The starting design is a 92-residue minibinder that rests its fourth and fifth helices against a putative gamma-glutamylcyclotransferase from Deinococcus.

Target sequence: MTPPDSPALTTVFVYGTLMPGERNEHVARQGGDFQARPATLSGYRLIDLRPEAYPGVVSGTDTDMVTGYALTYAPAEWPTVLSFLDALEGLHETPPLYRRAAVTVQVAGQDEPAWVYLYARADRLAQAGAQTVASGDWRTVSDRALPATGDR

Starting binder sequence: GEEDEKMIKKFFSESKDGKKAYDELEKLSPIEQKIIKKYVLKVLKDPNITIKELMDKYDEAKKDLKENGADTEASRKVAVQMFPVLLQNYKR

The two are predicted to dock like this:
């Protein structure tokens, strides 16, 4: 079944460096302002990727959950925001670094649709340095920060 | 200069999106081109540029266009085409 058209779905669920207060928040603001609301994504697992020092999200079990934020933008700004987010997340690399998908998140106990960037390199996940973040919350990873000269 | 122009053209020739963006840049007025190229070059000439610094250059380009009366729909479109290409090819 094709999902019904989401006329101007302009909410993205962020869980890593794009979150408010994290090192790439400014990329999330480049195309427009957002309303940030705490959110969770059930059924997915948060992975800490080392030495890259940024997280990925992959499908998990029904007890897995990721903590993050739903960032909501004005529809007029969304195409620009999307261009910068897709660029940061390597959507157009070969093979893609992340893939963009529509999911349901919980915001204040309510289901809402949102975009999410899911980690797309399965071969990387099988290698050393890919570890589940047990808390599901990137902010609990104490050595997550990189100097200002780091990438994503 | 001539070497600067070659640098921009070479970088943007390496992808389909880059080629499209460069073609649109060449259609802009001289002042629009000059301003956008200035900030593109600052990114390309800094091998240690951070993502934040790259995104700051995008904001600076928009501000400079506005201050020079060159903030047009065309120049905004080209900036939105070029700066994501810079970010997409940023060394990780």
């Amino acid at each position: 079944m094709t999902p019904p058209d989401s006329p101007a779905l302009t909410t993205v669920f962020v869980y890593g460096t794009l979150m408010p207060g994290e090192r790439n928040e400014h990329v999330a603001r480049q195309g427009g302002d957002f309303q940030a609301r705490p959110a969770t994504l059930s059924g997915y697992r948060l992975i800490d990727l080392r030495p890259e020092a940024y997280p990925g999200v992959v499908s998990g079990t029904d007890t897995d959950m990721v903590t993050g934020y739903a960032l909501t933008y004005a529809p007029a700004e969304w195409p620009t925001v999307l261009s910068f987010l897709d660029a940061l997340e390597g959507l157009h690399e070969t093979p893609p670094l992340y893939r963009r998908a529509a999911v349901t998140v919980q915001v204040a106990g309510q289901d809402e649709p949102a975009w999410v960037y899911l980690y797309a390199r399965a071969d990387r996940l099988a290698q050393a340095g890919a570890q589940t973040v047990a808390s599901g919350d990137w902010r609990t990873v104490s050595d997550r920060a990189l100097p200002a000269t780091g990438d994503r | 200069g001539e070497e600067d122009e070659k640098m921009i053209k070479k970088f943007f020739s390496e992808s389909k999106d880059g080629k499209k963006a460069y073609d649109e840049l060449e259609k802009l007025s001289p002042i629009e081109q000059k301003i956008i190229k200035k900030y593109v070059l600052k990114v390309l000439k800094d091998p240690n540029i951070t993502i934040k610094e790259l995104m700051d250059k995008y904001d600076e380009a928009k501000k400079d266009l506005k201050e020079n009366g060159a903030d047009t729909e065309a120049s905004r479109k080209v900036a939105v085409q070029m700066f994501p290409v810079l970010l997409q090819n940023y060394k990780r």

Binder helix 4 meets target H26, Q30, F84 and L88. Helix 5 lies along the target helix that runs through T80, S83, F84, A87 and L88, and the binder's last residue, R92, pairs with target E93. All structures and outcomes here come from computed predictions, not from measurements of binding. Each design alters the binder and is compared with the incumbent, the best design so far.

## Design 1: R92K

Lysine replaces the binder's terminal arginine, which forms a salt bridge with target E93. The design ranks about level with the incumbent and is not kept. K92 finds no lasting partner, so the E93 bridge appears to be worth little in this pose.

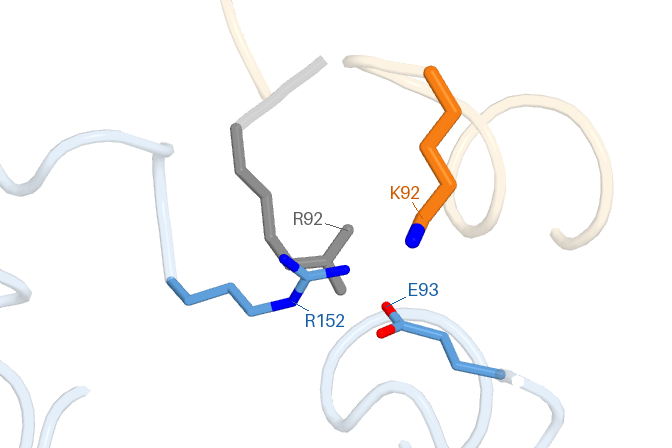
R92K near target E93 and R152, with the old binder laid onto the new pose (old side chain gray, new orange, target residues blue). Only one of the repeated predictions is pictured each time, with dashes for its possible hydrogen bonds; the discussion ignores those that don't recur across predictions.

## Design 2: I51Y

Binder I51, in helix 4, packs against target L88. Tyrosine here is predicted to destabilize the complex severely. No reliable pose emerges, perhaps because a large ring with a polar tip cannot fit where a compact aliphatic group sat.

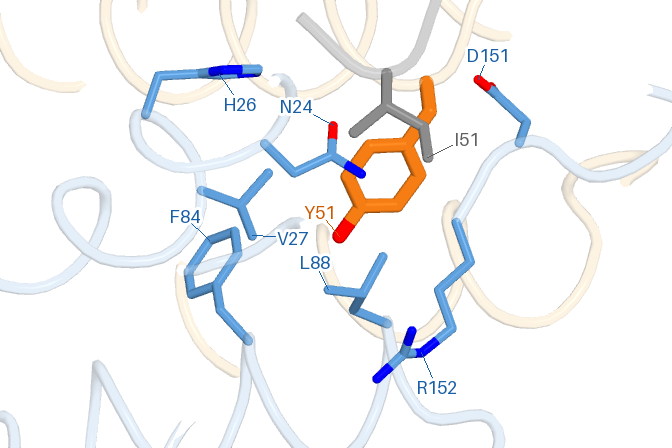
I51Y with target N24, H26, V27, F84 and L88 among its neighbors.

## Design 3: M55R

Binder M55 lies against target H26, Q30 and F84, with a backbone hydrogen bond to Q30. With arginine, the design comes out far behind in the prediction. Its placement is uncertain, but burying a charge beside F84 would plausibly be costly.

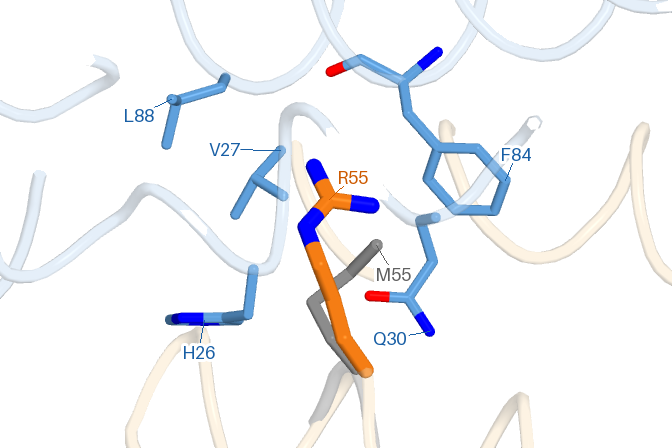
M55R laid onto the earlier pose, with target H26, V27, Q30, F84 and L88.

## Design 4: M55Y

The same methionine, between target H26, Q30 and F84, becomes tyrosine. This substitution is expected to hurt badly, and again the binder cannot be placed with confidence. Taken with arginine, it suggests that the site prefers a slim, flexible, nonpolar side chain.

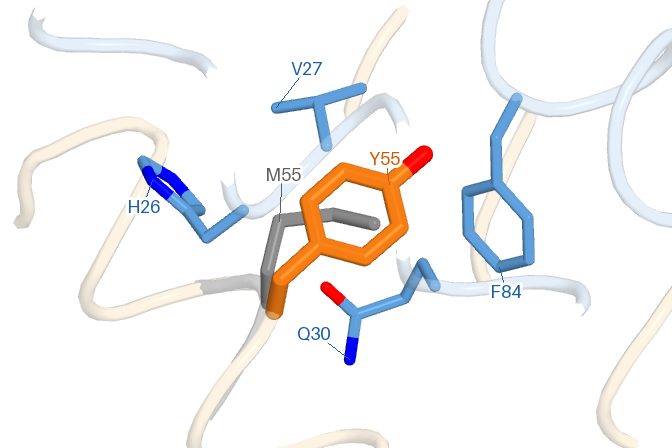
M55Y laid onto the earlier pose, with target H26, V27, Q30 and F84.

## Design 5: T50Y and Q88L

Binder T50 sits in a loop with no stable target contact, while Q88 in helix 5 rests on target A87 and H92. The pair of substitutions ranks worse. There is no dependable pose to explain why, and either change could be responsible.

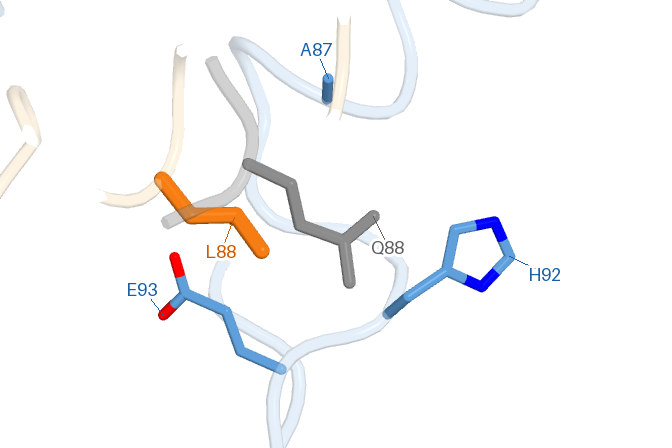
Q88L with target A87, H92 and E93.

## Design 6: F83Y and L87N

In helix 5, binder F83 touches target F84, and L87 covers target A87 and L88. Changing both puts the design far behind in the prediction. The pose is unresolved. Each substitution brings a polar group to a hydrophobic patch, a likely penalty, though their effects cannot be separated.

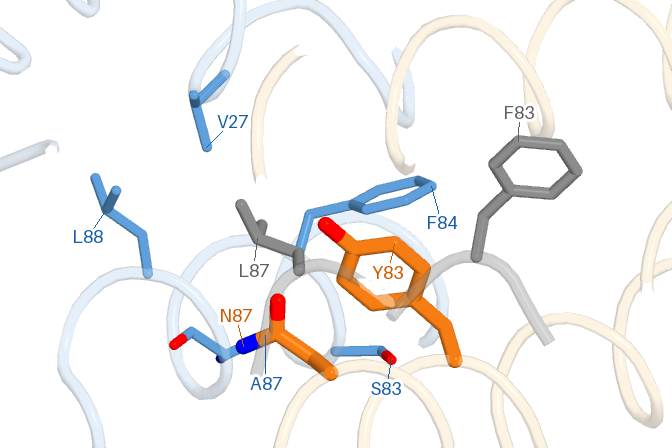
F83Y and L87N with target V27, S83, F84, A87 and L88.

## Design 7: L87I

Binder L87, over target A87 and L88, now changes alone to its isomer. The substitution is expected to hurt, and no trustworthy pose results. Since isoleucine is about as hydrophobic as leucine, shape probably matters: branching nearer the backbone may spoil the fit.

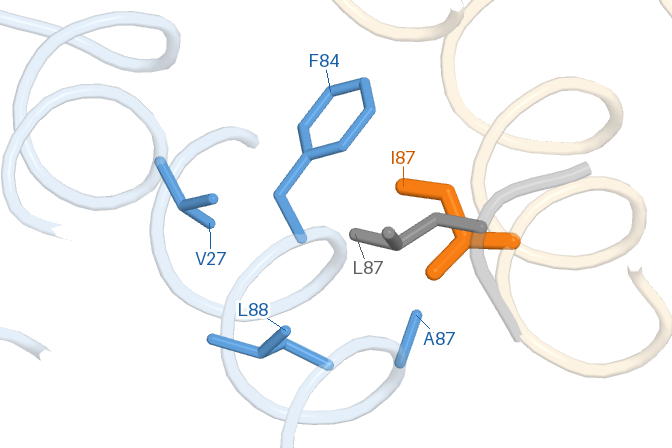
L87I with target V27, F84, A87 and L88.

## Design 8: P84V

Binder P84 sits within helix 5, against target S83 and F84. Valine is predicted to stabilize the complex, and this design becomes the incumbent. V84 keeps the same partners, while binder Q88 gains a backbone hydrogen bond to target H92 and binder Y58 leaves target Q30. Valine supplies the backbone NH that proline lacks, which may regularize the helix while keeping the side chain small.

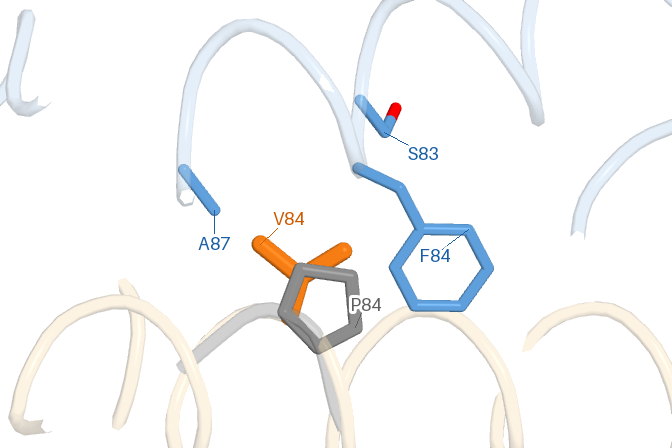
P84V with target S83, F84 and A87.

## Design 9: K62Q and N89S

Binder K62 in helix 4 only grazes target Q30, and N89 in helix 5 has no persistent contact. The design comes out ahead in the prediction, so both substitutions are carried forward. Neither new residue holds onto the target, and binder Y90 loses its packing on target D151. The contacts do not explain the gain or say which change produces it.

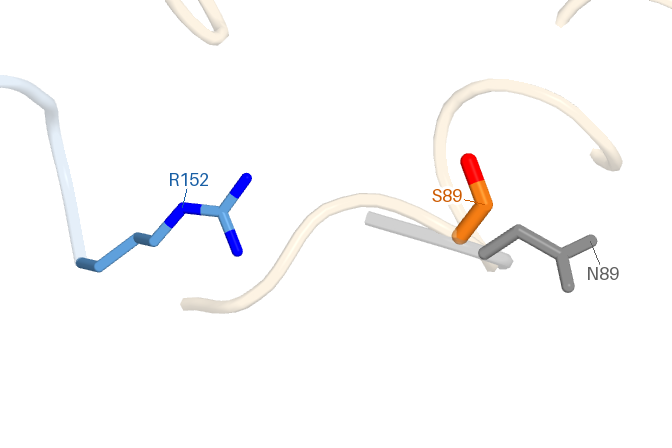
N89S with target R152.

## Design 10: Q88R

Binder Q88 packs on target A87 and H92 and has a backbone hydrogen bond to H92. Arginine ranks better and joins the incumbent.

R88 keeps the packing without that hydrogen bond, and its neighbors rearrange. Binder R92 trades target E93 for a salt bridge with E89 and gains a backbone hydrogen bond to N24. Binder M55 shifts from target Q30 to V27, and binder V80 loses target F84. The benefit may therefore be indirect, coming from a better seat for the binder's tail.

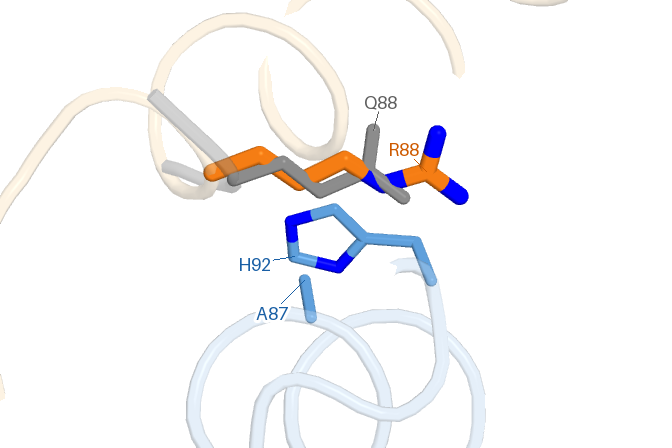
Q88R with target A87 and H92.

## Design 11: N48K

Binder N48 is a loop residue with no regular target partner. Lysine leaves the ranking essentially unchanged, and the incumbent stays. K48 merely brushes target G150, probably too lightly to matter.

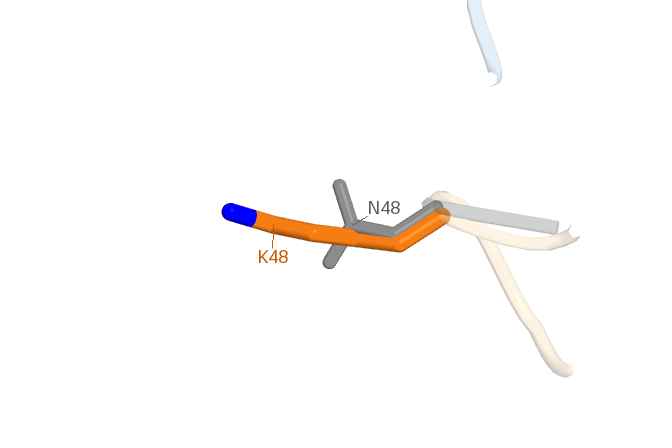
N48K, with no target residue close enough to draw.

## Design 12: I49A and R92K

Binder I49, in a loop, makes no sustained target contact. Binder R92 now packs on target Y54, L88 and Y98, pairs with E89, hydrogen-bonds to Y98, and has backbone hydrogen bonds to R23 and N24.

Together the substitutions are predicted to destabilize the complex greatly, leaving no credible pose. R92K was neutral earlier, but lysine may be unable to reproduce this richer network. I49A could also weaken the binder's own fold, so the blame is unassigned.

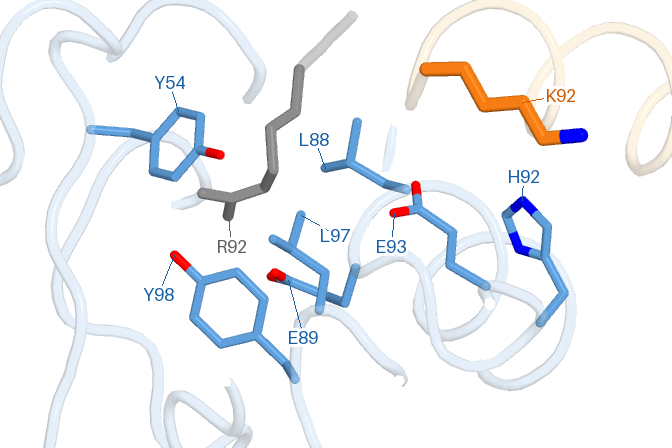
R92K laid onto the earlier pose, with target Y54, L88, E89, H92 and Y98 among the residues drawn.

## Design 13: R92Y

Binder R92, held by target E89, Y54, Y98 and their neighbors, changes alone to tyrosine. The design ranks far worse. Y92 only skims target E93 and R152, while binder Y90 gains a backbone hydrogen bond to R152 and binder K91 packs on target L88. Without a positive charge for E89, the tail seems to settle elsewhere, and its new contacts do not compensate.

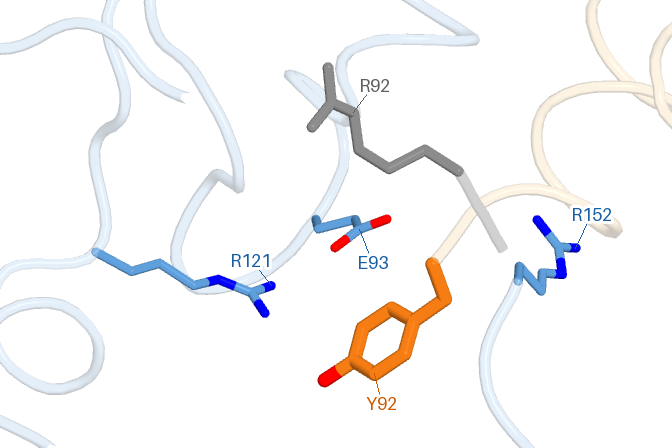
R92Y with target E93, R121 and R152, the old binder laid onto the new pose.

## Design 14: R92L

Leucine takes the place of the same arginine at target E89, Y54 and Y98. It is expected to hurt a great deal. L92 moves to target G150, D151 and R152, making a main-chain hydrogen bond with G150. Hydrophobicity alone apparently cannot hold the site that arginine occupied.

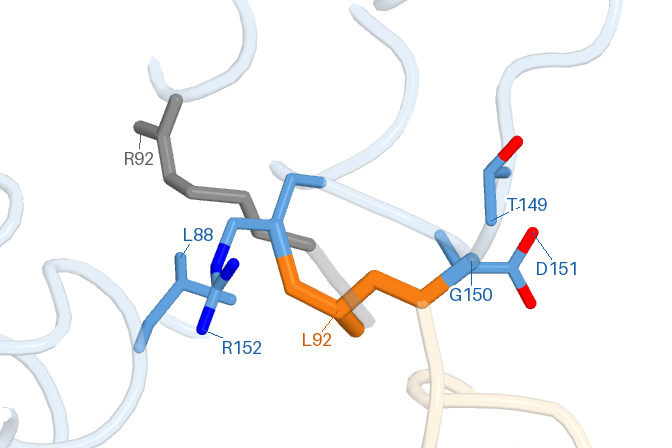
R92L with target L88 and T149 to R152, the old binder laid onto the new pose.

## Design 15: V84I

Binder V84, against target S83 and F84, grows by one carbon. The prediction puts this design far behind. I84 keeps both partners and binder M55 regains target Q30, but binder R92 loses its hydrogen bonds to target N24 and Y98 and its packing on Y54. The extra bulk may nudge helix 5 enough to unseat the tail.

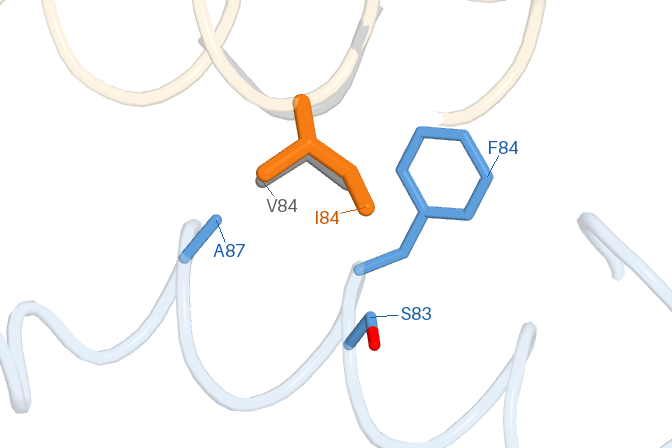
V84I with target S83, F84 and A87.

## The final design

Design 10 is the best overall, carrying K62Q, P84V, Q88R and N89S. It ranks far better than the start, and its predicted interface is confident.

Final binder sequence: GEEDEKMIKKFFSESKDGKKAYDELEKLSPIEQKIIKKYVLKVLKDPNITIKELMDKYDEAQKDLKENGADTEASRKVAVQMFVVLLRSYKR

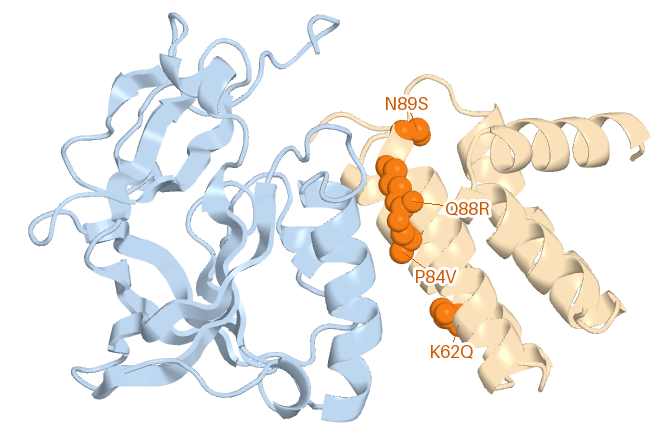
The final complex, with the target pale blue, the binder pale orange and the side chains that differ from the start as orange spheres.

## What this target wants

The predictions favor close nonpolar packing around target F84, supplied by binder M55, Y58, F83, V84 and L87, with L87 also reaching target V27, A87 and L88. Binder K52 and V80 flank this patch at target H26 and T80. Fit seems to count as much as hydrophobicity: methionine is preferred to arginine or tyrosine at binder position 55, isoleucine to tyrosine at 51, leucine to isoleucine at 87, and valine to proline or isoleucine at 84.

At the binder's end, the predictions favor arginine at 88, over target A87 and H92, and at 92, where charge, hydrogen bonding and packing together engage target E89, Y54 and Y98. They argue against bulky or polar replacements in the central patch, uncharged replacements for the seated R92, and nearby changes that dislodge it.